The target is a DUF695 domain-containing protein from Candidatus Lokiarchaeota archaeon.

Target sequence: MDKHILDYFNGKLYHKETIKNWQLPPFLEEQLGLDEYEYFFFTTSTEKEKHGNNHIHISLFPIKYDLVYLLEVETSTILPKLLHESLNLIKQAGKDIITSTGFCSSENLCYFGIFFSSKNVEQFDNLLDQIKKLENVHDALVFQYSCEGCKQI

Starting binder sequence: GLPFFFNFDLDHGKGTLVVFDADTGFKLAEADFSFDFEDDELEIPYEIEDEDGNLVERTLRLSSSNN

In silico complex, binder last:
């Protein structure tokens, strides 16, 4: 696997106090639920423009736990049905879905990723075995994101 | 073919597609699309400039029979 979704997206897990230190406008802090959630998963992506300024897309996802995993699936093609089956397997494992992205280097070689949160650190061997049995899946792996500021000093 | 990025809005069955140049990384095209989780294919039309600079429509087709 020469390329995977992690290389194209920056993801970072933050404790709410780190986000408070950014001093966002109060309406954004309220909409994010900084009083309700302890952790936030931050993602960025950049679009290069031939004519004009580059664009940076920033997303913040409130989450319950200090653990975020990425399930990365290599497939010949990204099918909505395959994405649905993968989401269901993660949900059946009791995990909270955050978001999903995809990348195709060509029409015949694709990767999709599902970000999810877990209450506890675990190995996902059974999940990966189930995913690898799905039609058109060539490989799958799970990556764990580290958390910035999630432990007290 | 050209590389593609997808962002999926899982709650609404929608997404965005970005097509880019593999050598330069410049965005060449973008499109919004909708999907149903029961679908076994995904077809996304997008507009892109051909080698002569003419704006043409292409379709990204992802299916179990699509190569």
């Amino acid at each position: 696997m020469d390329k995977h979704i992690l290389d194209y997206f920056n993801g970072k897990l933050y404790h709410k106090e780190t986000i408070k230190n950014w001093q966002l406008p109060p309406f954004l802090e309220e909409q994010l639920g900084l009083d309700e959630y302890e952790y936030f998963f931050f993602t960025t992506s950049t679009e290069k423009e031939k004519h004009g300024n580059n664009h940076i897309h920033i997303s913040l996802f409130p989450i319950k736990y200090d653990l975020v995993y990425l399930l990365e699936v290599e497939t010949s093609t990204i099918l909505p049905k395959l994405l649905h089956e993968s989401l269901n397997l993660i949900k059946q494992a009791g995990k909270d879905i955050i978001t999903s992205t995809g990348f195709c280097s060509s029409e015949n070689l694709c990767y999709f990723g599902i970000f999810f949160s877990s209450k506890n650190v675990e190995q996902f061997d059974n999940l990966l075995d189930q995913i690898k049995k799905l039609e058109n899946v060539h490989d799958a792996l799970v990556f764990q994101y580290s958390c910035e500021g999630c432990k007290q000093i | 073919g050209l590389p593609f990025f997808f962002n999926f809005d899982l709650d609404h069955g929608k997404g965005t597609l970005v097509v880019f140049d593999a050598d330069t990384g410049f965005k060449l095209a973008e499109a919004d699309f909708s999907f149903d989780f029961e679908d076994d294919e995904l077809e996304i039309p997008y507009e892109i400039e051909d080698e002569d600079g003419n704006l043409v429509e292409r379709t990204l087709r992802l299916s179990s029979s699509n190569n």

Nothing here rests on binding measurements; all structures and effects are predicted.

## Variant 1

In p.Phe37His/p.Ser64Asn, both substitutions fall in binder loops. Phe37 contacts target Leu83, His84 and Leu87 and forms a backbone hydrogen bond with Lys81; Ser64 is peripheral. The variant is predicted to bind about as readily as the starting design, which remains the incumbent. His37 retains only target His84, but new hydrophobic contacts from binder Phe8 and Leu10 may compensate.

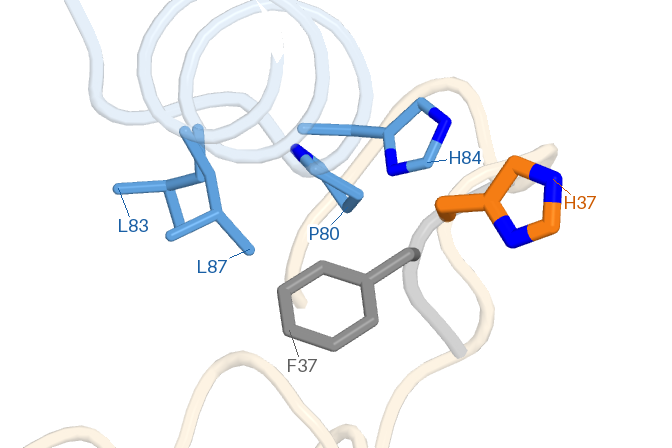
Close-up of p.Phe37His with target Pro80, Leu83, His84 and Leu87, showing the old side chain in gray, the new in orange and target residues in blue. These views use one predicted model apiece and draw its polar contacts as dashes; the text goes by what most predictions agree on, which may be fewer bonds.

## Variant 2

The pair p.Thr59Ile/p.Leu60Phe alters the binder's fifth strand, where Leu60 rests against target Glu107 and Thr59 grazes it. The result is a much looser predicted binder than the incumbent. Phe60 shifts to target Cys104, Ile59 has no consistent partner, and binder Leu42 loses target Pro80. The added bulk may disturb the sheet's fit.

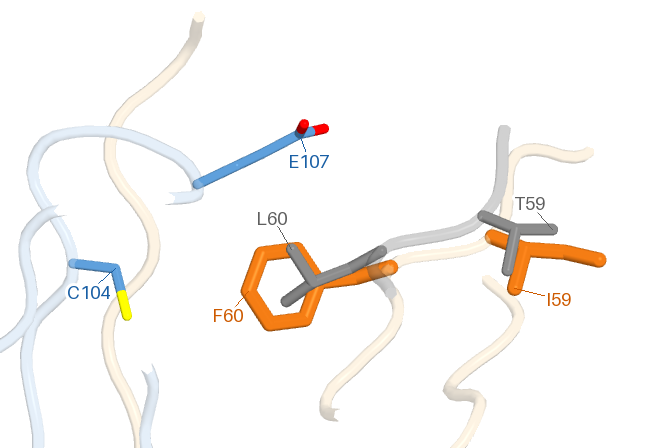
Substitutions p.Thr59Ile/p.Leu60Phe with target Cys104 and Glu107.

## Variant 3

In p.Phe35Tyr/p.Ser63Arg, the binder's third-strand Phe35 starts against target Pro80, and the backbone of loop residue Ser63 hydrogen-bonds to target Thr77. The predicted effect on binding is a large reduction. Tyr35 keeps Pro80, but Arg63 loses the hydrogen bond. Either that loss or a hydroxyl near a nonpolar surface could be responsible.

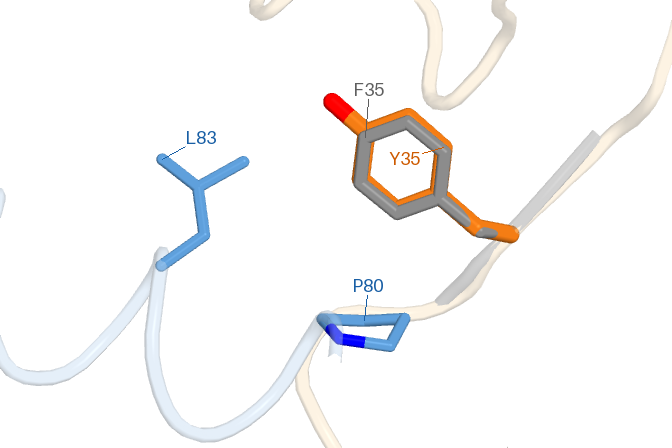
Substitution p.Phe35Tyr with target Pro80 and Leu83.

## Variant 4

The pair p.Phe4Trp/p.Phe37Met replaces binder Phe4, a first-strand residue meeting target Cys104 through backbone and side chain, and Phe37, beside the target's Leu83 helix. The change seems to hurt predicted binding badly. Trp4 adds target Ser106, while Met37 touches only Pro80 and His84. Binder Phe8 loses its backbone bond to target Ser100, suggesting that the strand pairing is disturbed.

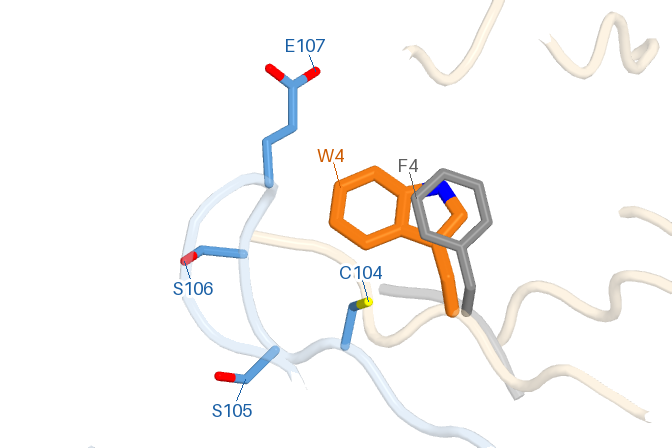
Substitution p.Phe4Trp with target Cys104, Ser105, Ser106 and Glu107.

## Variant 5

In p.Phe8Arg/p.Leu60Thr, the binder exchanges Leu60, next to target Glu107, and first-strand Phe8, which contacts target Leu83, Ser100 and Thr101 and pairs its backbone with Ser100. This variant is expected to attach far less firmly. Arg8 only skims target Ile97 and Thr99, and Thr60 has no lasting contact. A charged side chain probably suits the phenylalanine's site poorly.

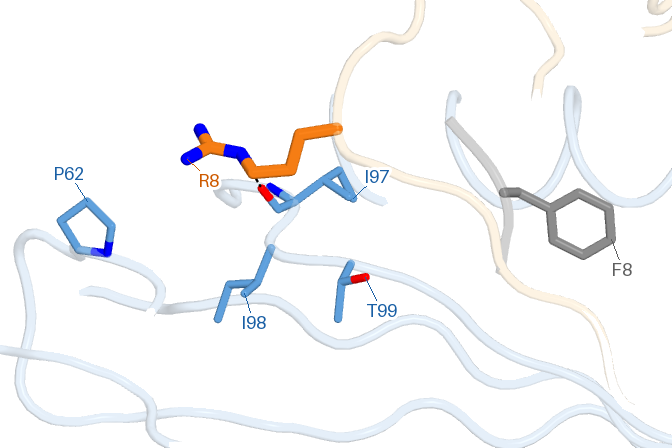
Substitution p.Phe8Arg, with the old binder overlaid on the new pose, near target Pro62, Ile97, Ile98 and Thr99.

## Variant 6

The pair p.Phe8Met/p.Ser63Asp replaces the binder's ring beside target Leu83 and the serine bonded to target Thr77. Predicted engagement is severely impaired. No reliable binding arrangement emerges, so new contacts cannot be read. Flexible methionine may be a poor stand-in for the ring, though the aspartate could also contribute.

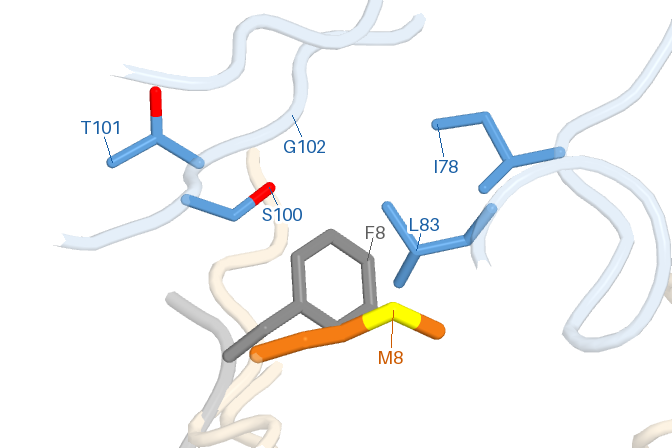
Substitution p.Phe8Met, overlaid on the earlier design's pose, with target Ile78, Leu83, Ser100, Thr101 and Gly102.

## Variant 7

In p.Phe4Tyr/p.Phe5Leu, neighbors in the binder's first strand change: Phe4 pairs with target Cys104, and Phe5 lies against target Tyr8 and Phe103. The variant is predicted to bind more readily and becomes the incumbent. Tyr4 and Leu5 keep the same partners, while binder Pro3 and Leu60 lose target Phe103 and Glu107, respectively. These contacts do not explain the gain.

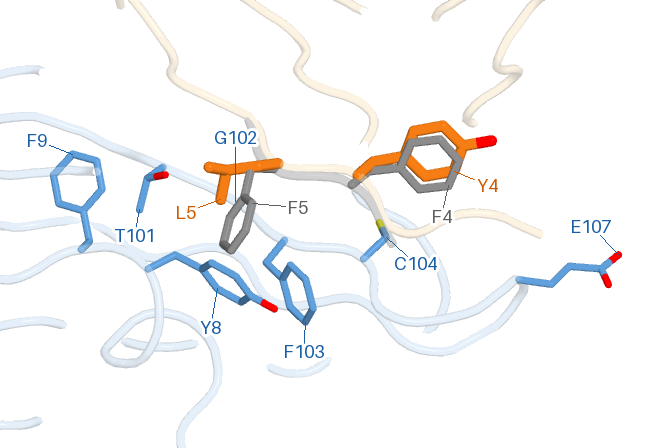
Substitutions p.Phe4Tyr/p.Phe5Leu with target Tyr8, Phe9, Phe103, Cys104 and Glu107.

## Variant 8

The pair p.Lys27Gln/p.Ser64Tyr affects binder loops. Lys27 forms salt bridges with target Glu47 and Glu49 and a backbone bond with Lys48; Ser64 grazes target Leu79. The result is a far looser predicted binder than the incumbent. Gln27 merely rests against Glu47, while Tyr64 reaches target Leu79, Glu135 and Asn136. The lost charge pairing probably outweighs the added surface.

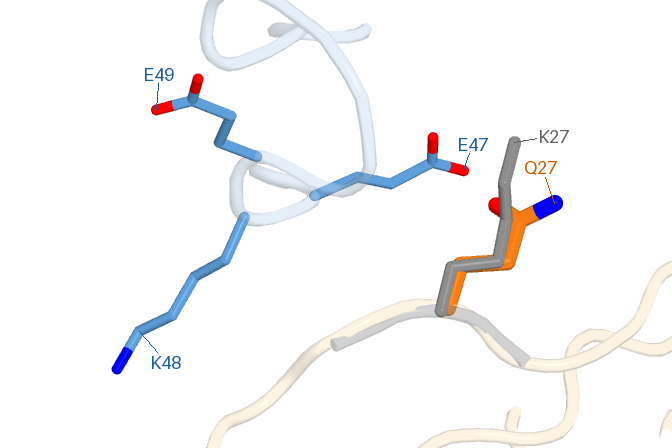
Substitution p.Lys27Gln with target Glu47, Lys48 and Glu49.

## Variant 9

In p.Phe8Ala/p.Lys27His, the binder gives up the ring beside target Leu83 and the lysine bridging target Glu47 and Glu49. The computed effect on binding is a large reduction, and the binder's placement becomes uncertain. Alanine cannot fill the ring's space and histidine is mostly uncharged, so both sites may suffer.

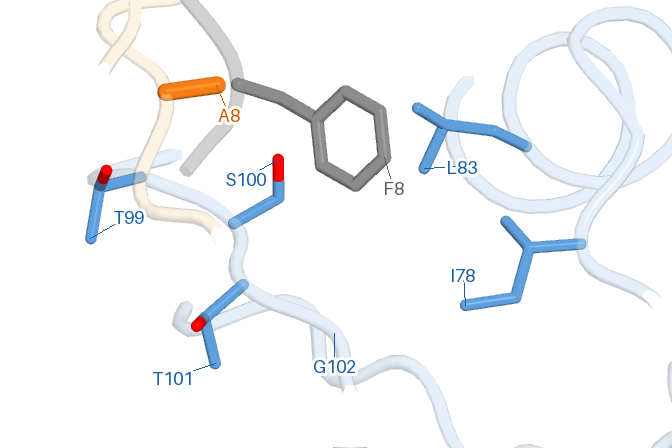
Substitution p.Phe8Ala with target Ile78, Leu83, Thr99, Ser100, Thr101 and Gly102.

## Variant 10

The pair p.Phe6Ala/p.Gly25Met replaces binder Phe6, which contacts target Ile78, Gly102 and Cys104 and hydrogen-bonds along that target strand, and loop residue Gly25, near target Lys48. The change appears to hurt predicted binding greatly. No dependable complex is obtained. Since target Gly102 has no side chain, a large binder residue may be needed to fill the space above it.

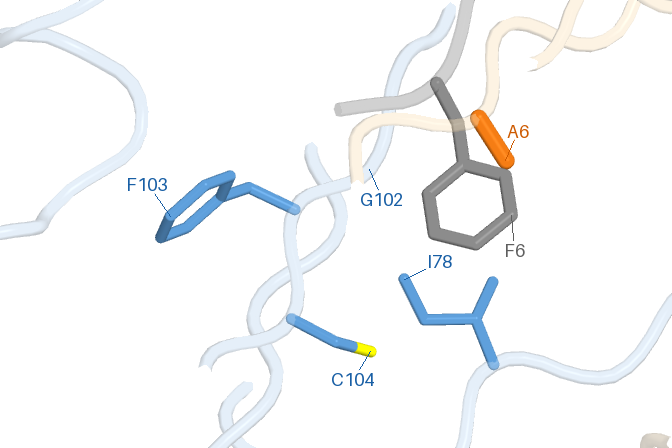
Substitution p.Phe6Ala with target Ile78, Gly102, Phe103 and Cys104.

## Variant 11

In p.Phe20Leu/p.Glu41Asp, the binder's second-strand Phe20 starts against target Tyr8 and Phe103, and loop residue Glu41 grazes target Pro80. This variant is expected to attach more firmly and becomes the incumbent. Neither new residue makes substantial contact. However, binder Phe8 gains target Ile78, binder Leu10 gains Ile114, and binder Phe35 moves from Pro80 to Leu83. The benefit may be indirect, with smaller side chains letting the hydrophobic face settle.

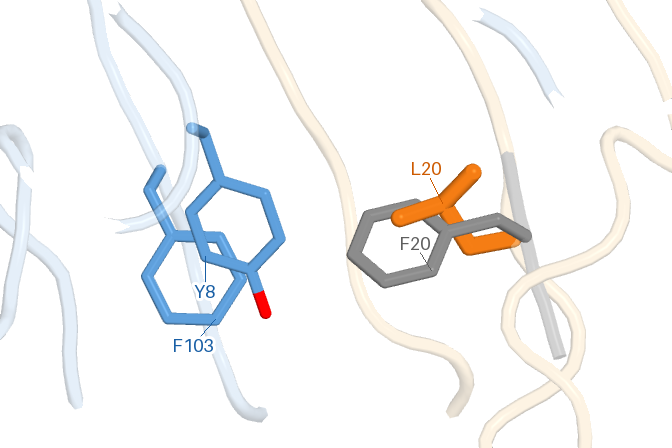
Substitution p.Phe20Leu with target Tyr8 and Phe103.

## Variant 12

The pair p.Pro3Glu/p.Phe35His replaces binder Pro3, lightly touching target Phe103 to Ser105, and Phe35, now against target Leu83. Predicted engagement is strongly impaired. Glu3 gains a salt bridge to target Lys3 and a hydrogen bond to target Tyr8, but His35 shifts to Pro80 and binder Leu10 loses target Ile114. Poorer nonpolar packing may outweigh the polar gains.

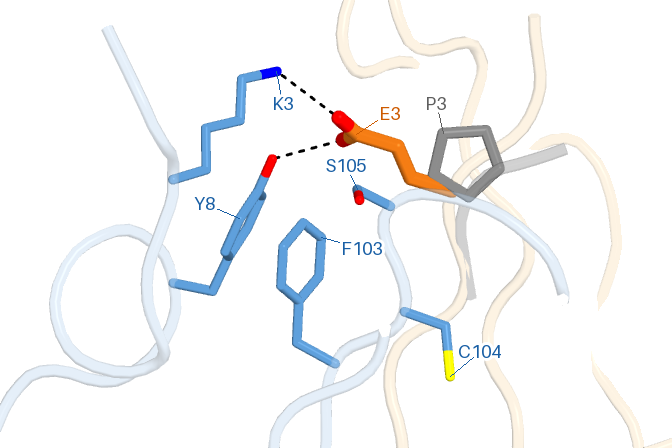
Substitution p.Pro3Glu with target Lys3, Tyr8, Phe103, Cys104 and Ser105.

## Variant 13

In p.Gly1Asp/p.Phe35Tyr, the binder changes at its terminal glycine, near target Ser105, and at the ring contacting target Leu83. The variant is predicted to bind much less readily. Asp1 only brushes target Ser106, Tyr35 moves to Pro80, and binder Leu10 again loses target Ile114. Together with variants 3 and 12, this suggests that position 35 tolerates polar rings poorly.

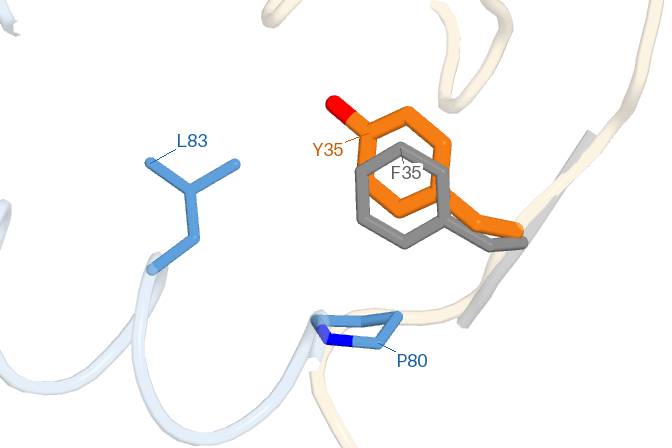
Substitution p.Phe35Tyr with target Pro80 and Leu83.

## Variant 14

The pair p.Phe8Gln/p.Lys27Ser replaces binder Phe8, against target Ile78, Leu83, Ser100 and Thr101, and Lys27, paired with target Glu47 and Glu49. The result is a much looser predicted binder. Gln8 leaves its site and hydrogen-bonds to target Ser59, while Ser27 keeps only the backbone bond to target Lys48. Losing both a hydrophobic anchor and the salt bridges probably shifts the binder.

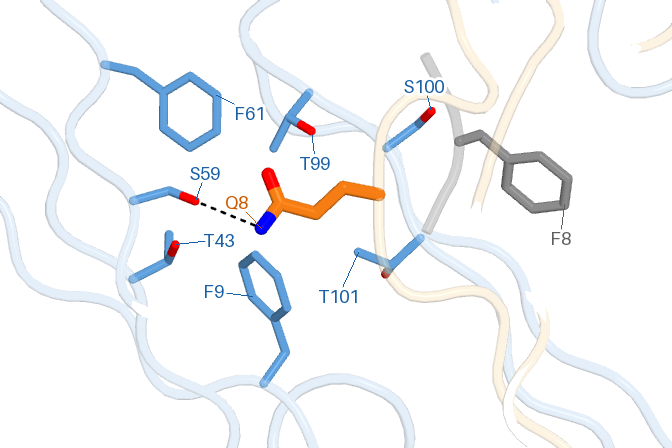
Substitution p.Phe8Gln, with the old binder overlaid on the new pose, near target Ser59, Phe61, Thr99, Ser100 and Thr101.

## Variant 15

In p.Leu5Gly/p.Leu10Val, binder Leu5 starts against target Tyr8 and Phe103, and loop residue Leu10 against target Leu83, Leu87, Ser100 and Ile114. The predicted effect on binding is a large reduction. Gly5 has little contact, and Val10 reaches only the two leucines. Both side chains are probably too small, and glycine may also loosen the strand.

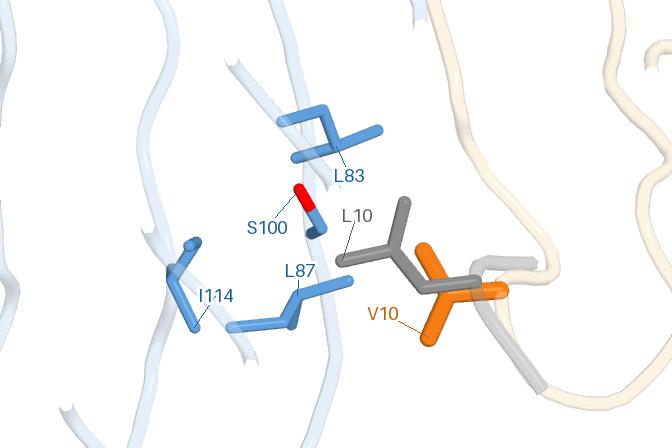
Substitution p.Leu10Val with target Leu83, Leu87, Ser100 and Ile114.

## Variant 16

The pair p.Gly25Ala/p.Phe35Met replaces binder Gly25, near target Lys48, and Phe35, against target Leu83. The change seems to hurt predicted binding. Ala25 stays peripheral and Met35 touches target Pro80 and Leu83, but binder Phe37 loses Leu83 and Leu87. Methionine preserves nonpolar character, perhaps explaining a milder decline than with polar rings, yet may support the neighboring loop less well.

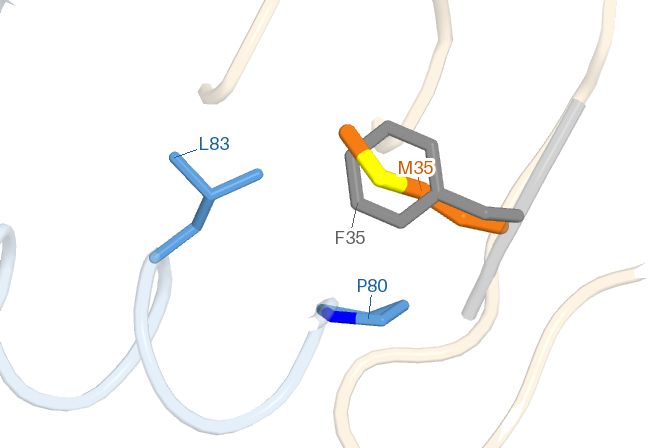
Substitution p.Phe35Met with target Pro80 and Leu83.

## Variant 17

In p.Pro3Gln/p.Phe37Tyr, binder Pro3 starts by skimming target Phe103 to Ser105, and Phe37 by contacting target Leu83, His84 and Leu87. This variant is expected to attach more firmly and becomes the incumbent. Gln3 sits against Phe103 and Ser105, and Tyr37 trades Leu87 for Pro80. Binder Tyr4 gains target Glu107, and binder Asp11 forms a salt bridge with target Lys91. Better contact at both ends of the first strand may explain the gain, though neither substitution is isolated.

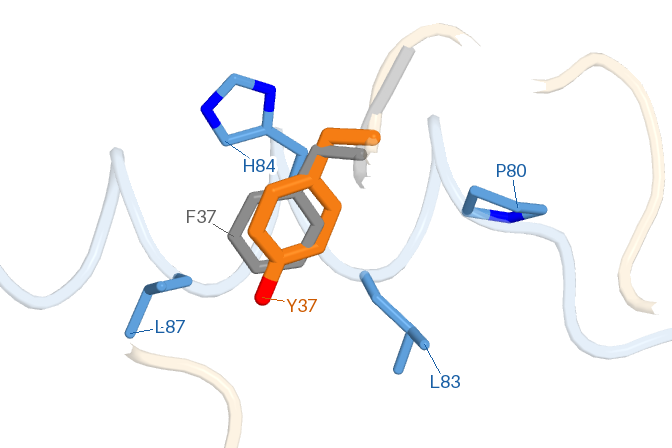
Substitution p.Phe37Tyr with target Pro80, Leu83, His84 and Leu87.

## Variant 18

The pair p.Gln3Lys/p.Phe8Tyr replaces binder Gln3, against target Phe103 and Ser105, and Phe8, between target Ile78, Leu83 and the Ser100 strand. Predicted engagement is impaired. The new lysine keeps the glutamine's partners, but binder Tyr8 loses target Ile78, and the contacts to target Ile114 and Lys91 disappear. The hydroxyl may fit poorly in this nonpolar site.

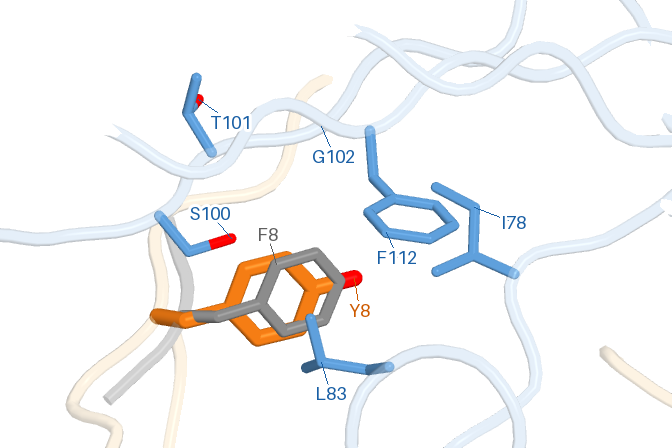
Substitution p.Phe8Tyr with target Ile78, Leu83, Ser100, Thr101, Gly102 and Phe112.

## Variant 19

In p.Phe8Val/p.Gly25Asp, the binder exchanges the ring against target Ile78 and Leu83 and the glycine near target Lys48. The variant is predicted to bind less readily. Val8 keeps only the backbone bond to target Ser100, while Asp25 gains a salt bridge to target Lys3 and a hydrogen bond to target Tyr8. These additions apparently cannot replace the ring's packing.

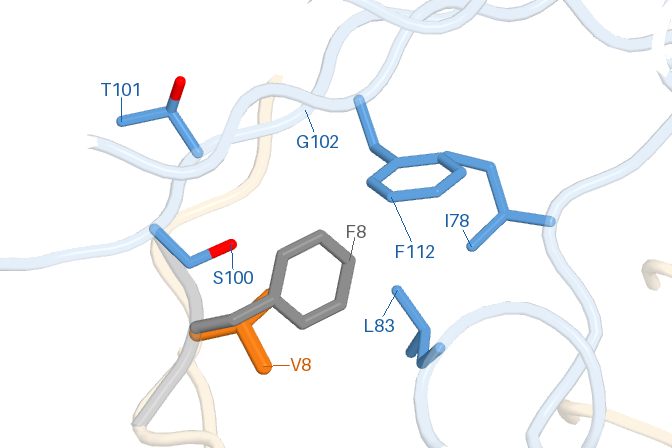
Substitution p.Phe8Val with target Ile78, Leu83, Ser100, Thr101, Gly102 and Phe112.

## Final design and target preferences

The best design is variant 17, carrying p.Pro3Gln/p.Phe4Tyr/p.Phe5Leu/p.Phe20Leu/p.Phe37Tyr/p.Glu41Asp. It is predicted to bind far better than the starting design, with a confidently modelled interface.

Final binder sequence: GLQYLFNFDLDHGKGTLVVLDADTGFKLAEADFSFDYEDDDLEIPYEIEDEDGNLVERTLRLSSSNN

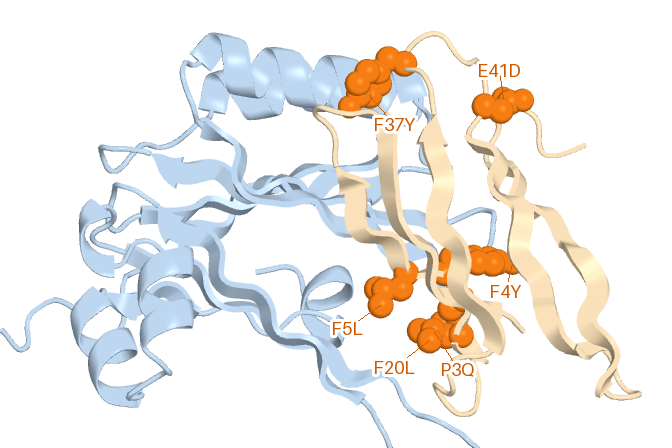
The final complex, with the target in pale blue, the binder in pale orange and side chains that differ from the start as orange spheres.

Because substitutions come in pairs, preferences at single positions are inferences. The predictions favor a binder strand whose positions 4, 6 and 8 pair with the backbone of target Cys104, Gly102 and Ser100. They favor phenylalanine at binder positions 6 and 8 and leucine at 10, covering the nonpolar surface of target Ile78, Leu83, Leu87 and Ile114. Every variant replacing Phe8 fares worse, though less so when the Ser100 backbone bond survives. Binder Gln3, Tyr4 and Leu5 suit the region around target Phe103.

Against the target helix bearing Pro80, Leu83 and His84, the predictions favor phenylalanine at binder position 35 and an aromatic residue such as tyrosine at 37. They also favor binder Lys27 opposite target Glu47 and Glu49, and retaining binder Leu60 and Ser63. They disfavor shrinking the hydrophobic anchors, placing polar groups at binder positions 8 or 35, removing the charge at 27, and trading central packing for peripheral polar contacts.